Replacing side chains on a minibinder for a thiamine-binding domain protein

The starting design was a minibinder of 66 residues, rich in acidic side chains, and the model could not settle on how it sat against its target. That target was a thiamine-binding protein domain-containing protein from Spizellomycetales, and the sequence used may be just one domain of it. All structures and effects on binding described here are computational predictions, not experimental measurements.

Target sequence: MKVVADFCLIPLGVGTSLTKYVAIVQQTLQASPHIKYLMHSCGTNIEGEWDHVMEAIKSCHTSLHTRHAVPRIHTTVRIGTRIDKDSSIQEKIDRVKSELESSSSSS

Starting binder sequence: SYDDYPYEARLPIADFDQFEILVIEFPDYELELTIDEDGDMYVTVFVDDEEDLEAFEEFYAENVAQ

The predicted pose of the binder on its target:
């Protein structure tokens, strides 16, 4: 299943500067196979197959906890299915075709 | 919740696999996964119809809540 998601990962118990941890998250995502990502002011957009996207997010947690001693992390993930909106245009076209075929036969 | 989604529920889940089950069953619903600071996971659903919320909660109770 292909997904487009936005996630916000907040390391806790690490003081006031988050720049180090943002860089670690970016490095982890760069190393993650088969995903695209874009960091922005309110979080990170991430795109790929479900298993690859979720593994990338999990890897951020694992790296921060085990390699950088981050004791607590709060993460939210919003999953969007907006990619399927382009295919809904094609579904409308197909429905019109089906309706036209039925109308010509029933006249 | 937004003005377009007056109905919401936040329900515990065990892992990413349970979240995936809900995303597959309800692909048109607005779903949010939270992993809180204690490592507990939740799904929040946002819908504009009370019957859609009831359908989600019923599926969750039968197929996810353990």

Each design made a single replacement in the best binder so far, called the reference, and was compared with it. At the outset, the reference was the starting design.

F16Y, in the binder's first helix, was predicted to weaken binding. Tyrosine added a polar hydroxyl to the phenylalanine ring, but the model could not place the binder reliably with either residue, so there were no trustworthy contacts to explain the difference. F16 stayed.

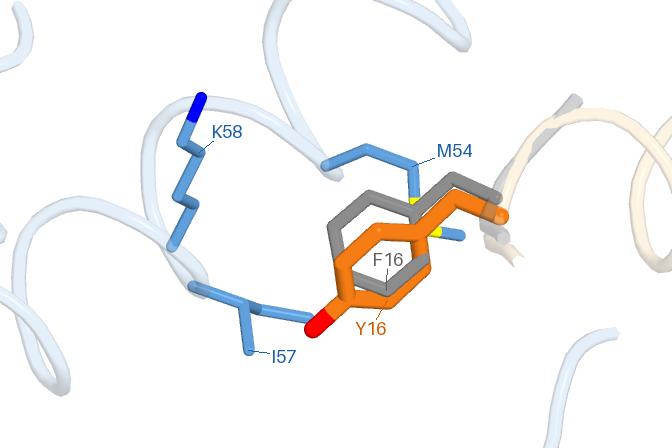
F16Y near target residues M54, I57 and K58, with the old side chain in gray, the new one in orange and the target's residues in blue. Throughout, dashed lines are the polar contacts of just the one model drawn; the description keeps to bonds found in a majority of the models.

L31Q, in the binder's second strand, came out ahead in the prediction. The binder had lacked a definite position with leucine, but now it had one, in which the backbone of Q31 formed a hydrogen bond with the backbone of the target's I79. Since I79 lies in a strand, this suggested two strands pairing edge to edge. The bond did not involve the glutamine side chain, so its benefit was probably indirect: a polar residue here may have suited that arrangement better than a greasy one. The design with Q31 became the reference.

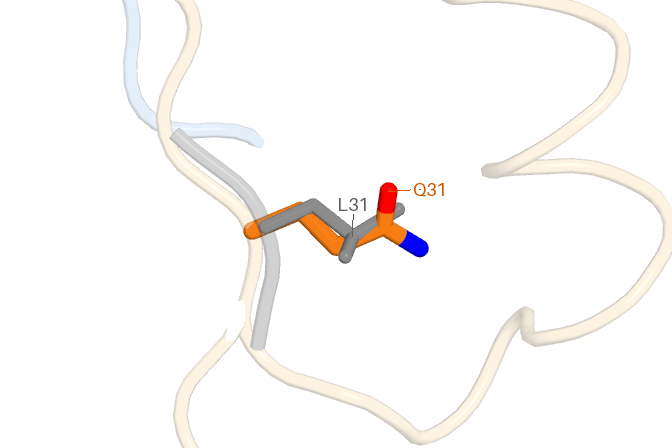
L31Q, with no target residue close enough to be drawn.

With E32K, at the neighbouring position, the binder was much less likely to bind, by the model. The glutamate had rested against the target's T76 and R78 and formed a salt bridge with R78. With lysine, the model lost track of where the binder belonged. The likely reason was that reversing the charge turned an attraction to the arginine into a repulsion. E32 was kept.

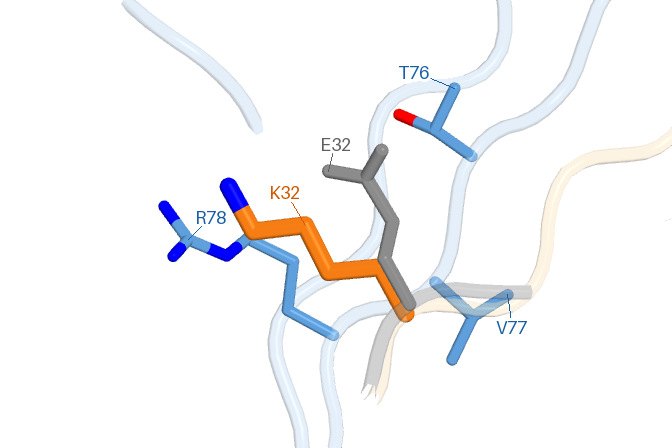
E32K, with the variant laid onto the earlier design's pose, beside target residues T76, V77 and R78.

E20K, in the first helix, was predicted to strengthen binding greatly. The glutamate had lain against the target's W50, but this put its negative charge close to that of the target's D51. Lysine kept the contact with W50, reached the target's M1 and formed a salt bridge with D51. It seemed to meet both needs of this spot, offering a hydrocarbon stem to the tryptophan ring and a positive tip to the aspartate. K20 joined Q31 in the new reference.

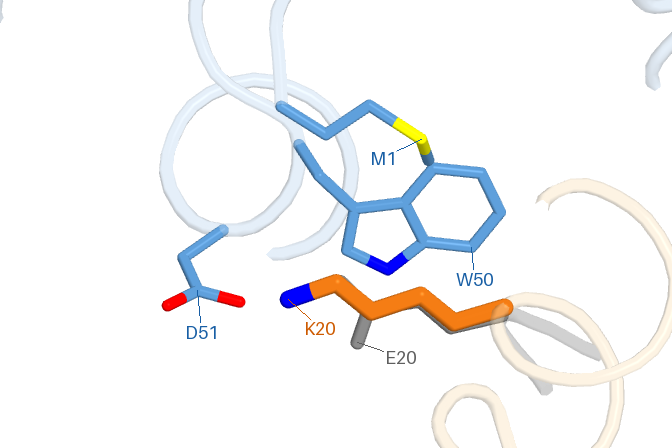
E20K beside target residues M1, W50 and D51.

The predicted effect of F16K was strongly negative. In the reference, the binder's F16 leaned on M54, in a helix of the target; with lysine, no reliable binding position emerged. A methionine offers a nonpolar surface, which presumably suited a flat ring better than a flexible, charged chain. F16 remained.

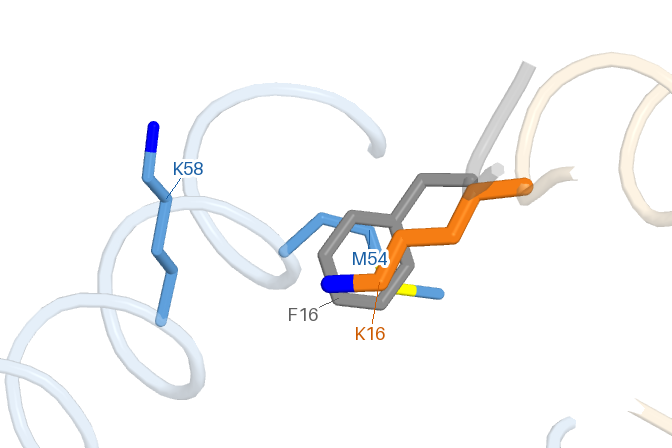
F16K near target residues M54 and K58.

F16H left predicted binding about the same. Histidine preserved the contact with the target's M54 and added a hydrogen bond to its W50. Elsewhere, however, the binder's K20 lost its salt bridge with D51, and its I35 came away from the target's H61. The gain and the losses may have cancelled. A ring seemed useful at this position, though not just any ring, since tyrosine had fallen behind in the starting design. The reference kept phenylalanine.

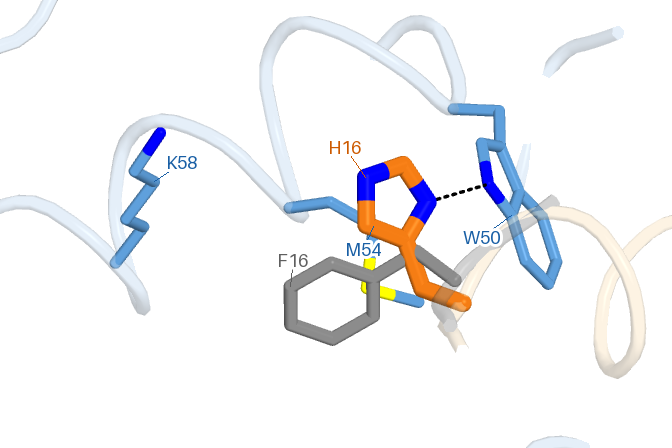
F16H among target residues W50, M54 and K58.

The design with T34S, in the second strand, was expected to be a much weaker binder. Threonine had only grazed the target's H74, T75 and T76, and serine still grazed the latter two. Meanwhile the binder's I35 gained contact with T75, and its V23 lost contact with the target's I79. These modest changes did not clearly account for so large a drop. One possibility was that threonine, which branches close to the backbone and favors strands, helped hold the binding edge in shape. T34 stayed.

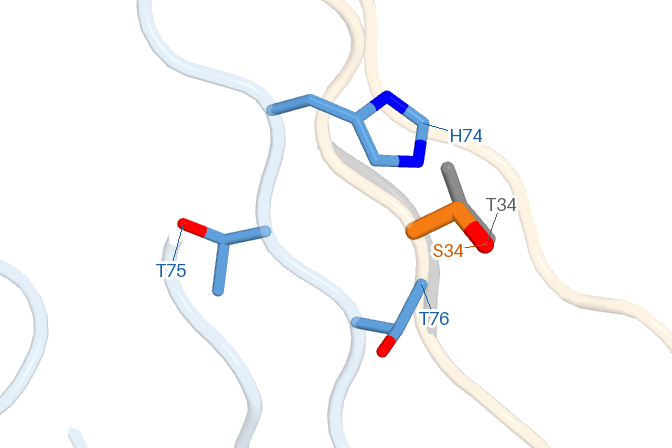
T34S alongside target residues H74, T75 and T76.

L33Y, in the same strand, came out far behind in the prediction. Leucine had engaged the target's V77 through both a backbone hydrogen bond and side-chain packing. With tyrosine, the model could no longer dock the binder with any certainty. A large, rigid ring may have been too much for a space that leucine filled while still letting the backbones meet. L33 was retained.

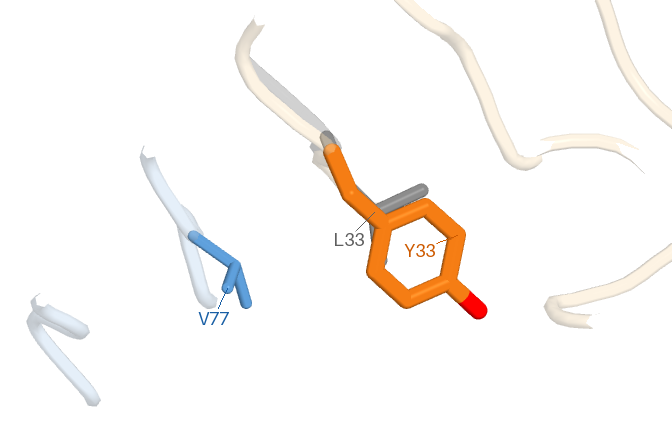
L33Y, with the variant laid onto the earlier design's pose, next to target residue V77.

I35M, farther along the strand, made no real difference to predicted binding. Isoleucine had touched H61, in a helix of the target, while its backbone bonded to that of the target's T75. Methionine kept both interactions and also packed against T75, with the binder shifting its position. A flexible nonpolar chain was apparently tolerated here, but the extra contact brought no advantage, and I35 stayed.

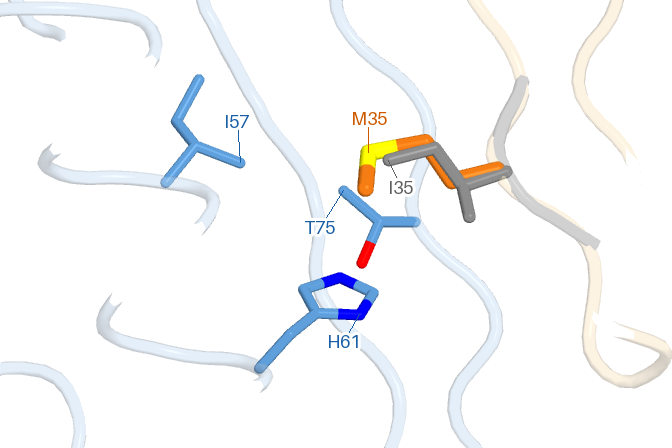
I35M, with the old binder laid onto the new pose, near target residues I57, H61 and T75.

F19M, in the first helix, made the binder more likely to bind, by the model. Phenylalanine had touched the target's W50, M54 and I79, whereas methionine touched only W50. The contacts alone therefore did not explain the improvement. Perhaps the slimmer, more flexible chain let the helix settle more comfortably against the target. M19 was carried forward, together with K20 and Q31, in the new reference.

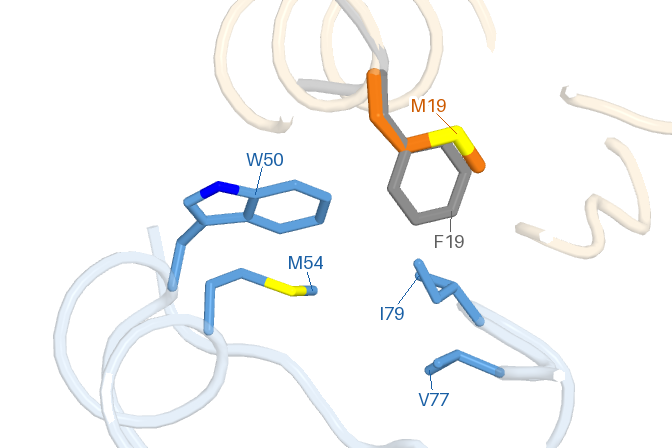
F19M among target residues W50, M54, V77 and I79.

I35F was predicted to weaken binding sharply. Phenylalanine kept the contact with the target's H61 and the backbone bond to its T75, and added packing on T75. The binder also gained a hydrogen bond from the P27 backbone to the target's T81, and a salt bridge from E37 to the target's R72. None of this pointed to a loss. Since methionine had made the same local contacts without harm, the bulk and rigidity of the ring were plausible causes. Isoleucine remained.

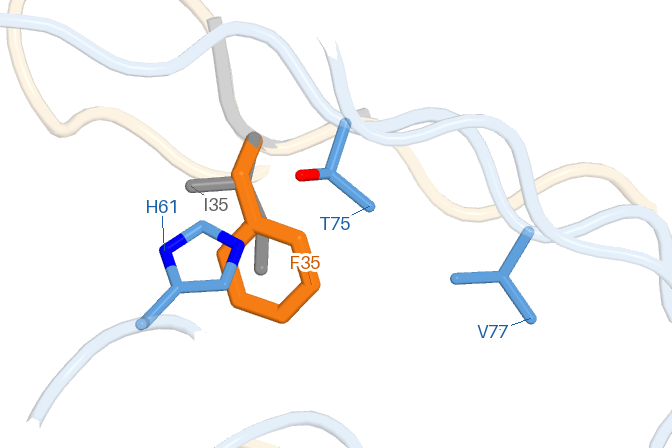
I35F beside target residues H61, T75 and V77.

For E37R, in the loop after the binder's second strand, the predicted effect was roughly neutral. Glutamate had lain against the target's L12 and R72 and formed a hydrogen bond to its H74. Arginine kept the packing and lost the hydrogen bond. That a positive charge was tolerated beside R72 suggested that neither the charge nor that bond mattered much at this position. E37 was kept.

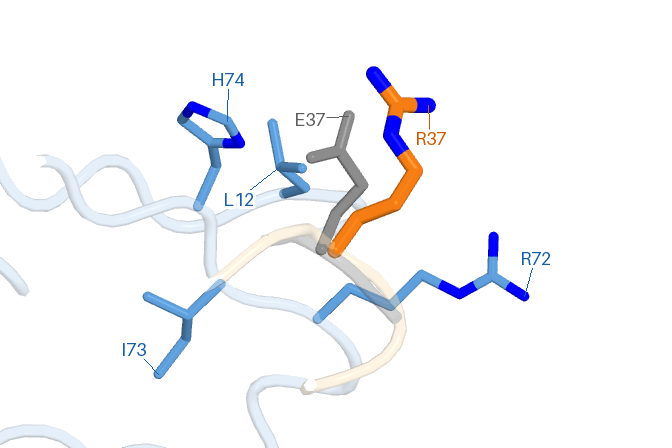
E37R near target residues L12, R72, I73 and H74.

E37D came out level with the reference in the prediction. The shorter acid still touched the target's L12 and R72, and it exchanged the hydrogen bond to H74 for a salt bridge with R72. Elsewhere, the binder's D17 moved close to the target's D51, pairing like charges. This may have offset the new salt bridge, or the position may simply have been indifferent to charge, as the arginine result implied. The reference was unchanged.

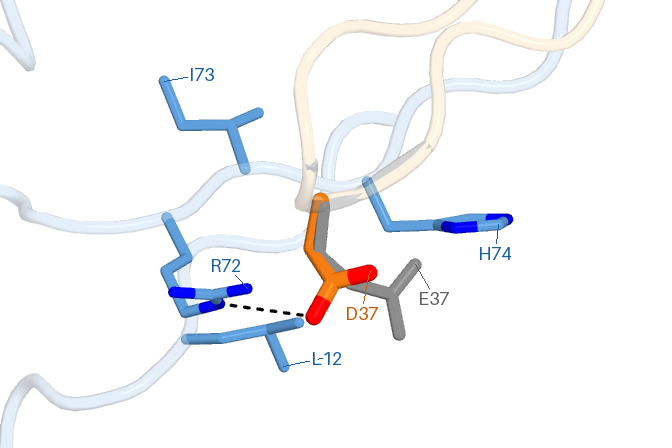
E37D near target residues L12, R72, I73 and H74.

With L33F, the design was expected to be a far weaker binder. The backbone bond to the target's V77 survived, but the side chain left V77 and leaned on I79 instead, while the binder's K20 picked up contact with the target's M1. Both aromatic replacements at this position had fared badly, so the tyrosine hydroxyl was unlikely to have been the whole problem. The space beside V77 seemed to suit leucine's size and shape better than a ring. L33 stayed.

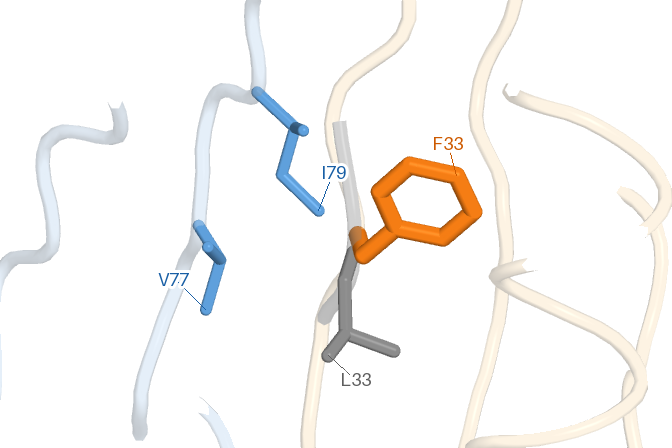
L33F beside target residues V77 and I79.

K20Q, in the first helix, had a large negative predicted effect. Glutamine still lay against the target's W50 but could not form lysine's salt bridge with D51. A salt bridge that appeared between the binder's E32 and the target's R78 did not make up for it. Glutamate, glutamine and lysine had all touched W50, so lysine's advantage most likely came from its positive charge; merely avoiding a negative one was not enough. K20 was retained.

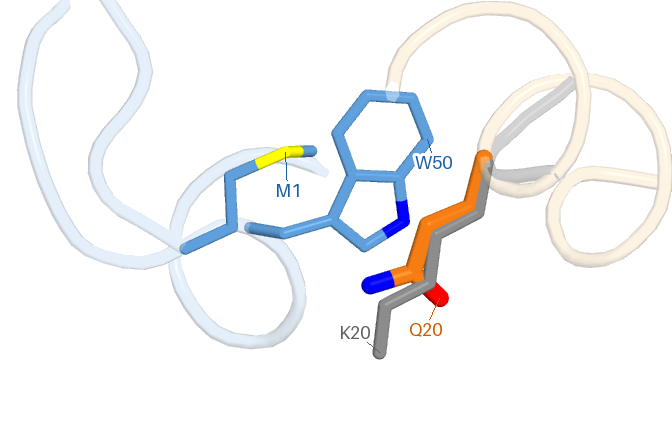
K20Q, with the old binder laid onto the new pose, near target residues M1 and W50.

D36M, at the end of the second strand, left the binder much less likely to bind, by the model. Aspartate had only brushed the target's I73 and H74, whereas methionine pressed against H74. The binder's T34 gained contact with the target's T76, and its E37 lost the hydrogen bond to H74. That bond had been dispensable in other designs, so its loss was a poor explanation by itself. Aspartate often stabilizes turns, and it may have been shaping the loop that followed. D36 remained.

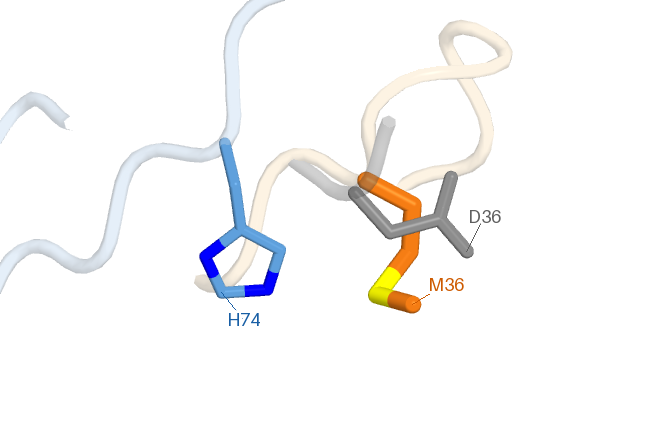
D36M, with the old binder laid onto the new pose, next to target residue H74.

D36E was predicted to weaken binding. Like aspartate, glutamate made only glancing contact with the target's I73 and H74. The binder's I35 gained packing on the target's T75, and its E37 traded the bond to H74 for a salt bridge with R72. The contacts offered no clear cause. The loss was smaller than with methionine, which suggested that charge counted for something, but that aspartate's short length mattered too. D36 was kept.

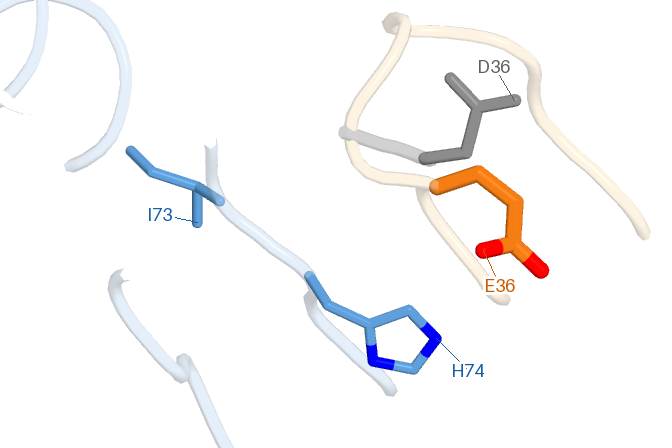
D36E beside target residues I73 and H74.

E37F came out behind in the prediction. The ring spread across the target's L12, R72, I73 and H74, touching more than glutamate had but giving up the hydrogen bond to H74. Arginine and aspartate had lost that bond at no evident cost, so the likelier explanation was that this loop position preferred a polar side chain to a bulky nonpolar one. E37 stayed.

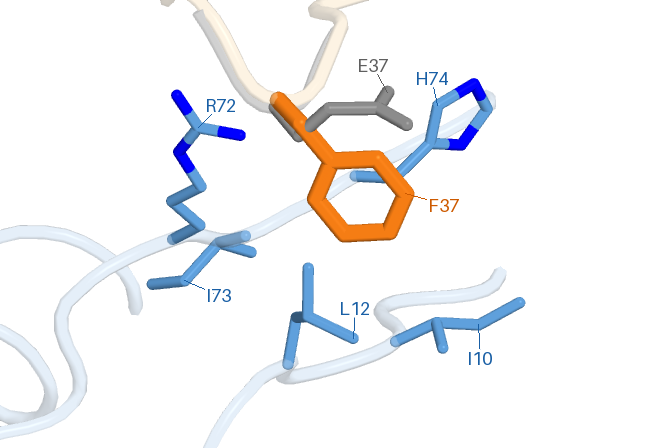
E37F among target residues I10, L12, R72, I73 and H74.

The best design overall carried L31Q, E20K and F19M. It was expected to be a far stronger binder than the starting design, and the model placed it on the target with confidence.

Final binder sequence: SYDDYPYEARLPIADFDQMKILVIEFPDYEQELTIDEDGDMYVTVFVDDEEDLEAFEEFYAENVAQ

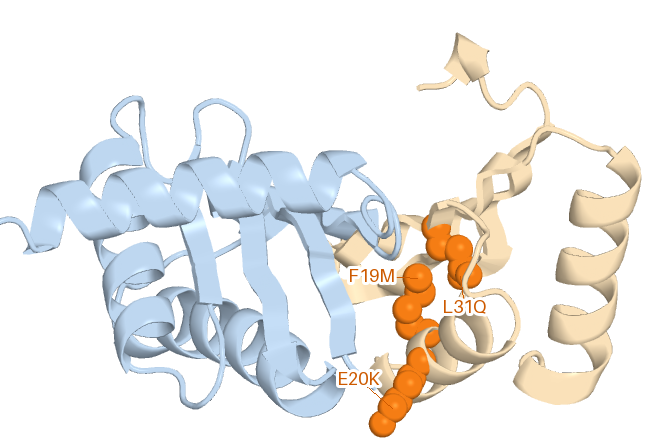
The whole final complex, with the target in pale blue, the binder in pale orange and the side chains that differ from the start as orange spheres.

For this target, the predictions favored a binder that paired a strand with the target's strand and laid a helix beside it. The backbones of the binder's Q31, L33 and I35 bonded to the target's I79, V77 and T75. Along that strand, the model preferred glutamine to leucine at 31, leucine at 33, and isoleucine or methionine at 35, with no aromatic rings at 33 or 35. T34 and D36 hardly touched the target, yet even conservative replacements there lowered predicted binding.

On the helix, the predictions favored lysine at 20, facing the target's W50 and D51, over an acid or a neutral amide. They favored methionine over phenylalanine at 19, also against W50, and phenylalanine or histidine at 16, against M54, rather than lysine or tyrosine. The binder's V23 and I24 added nonpolar packing around the target's M1, with V23 also reaching W50 and I79, though neither was varied.

Acidic residues met the target's arginines: in the final model, the binder's E30 paired with R78 and its D38 with R72, both untested by replacement. The predictions favored glutamate over lysine at 32, near R78, while position 37 accepted either charge but disfavored phenylalanine. Above all, they rewarded matching charge near D51 and R78 and side chains that fitted their space, and gave little reason to add bulk just to touch more of the target.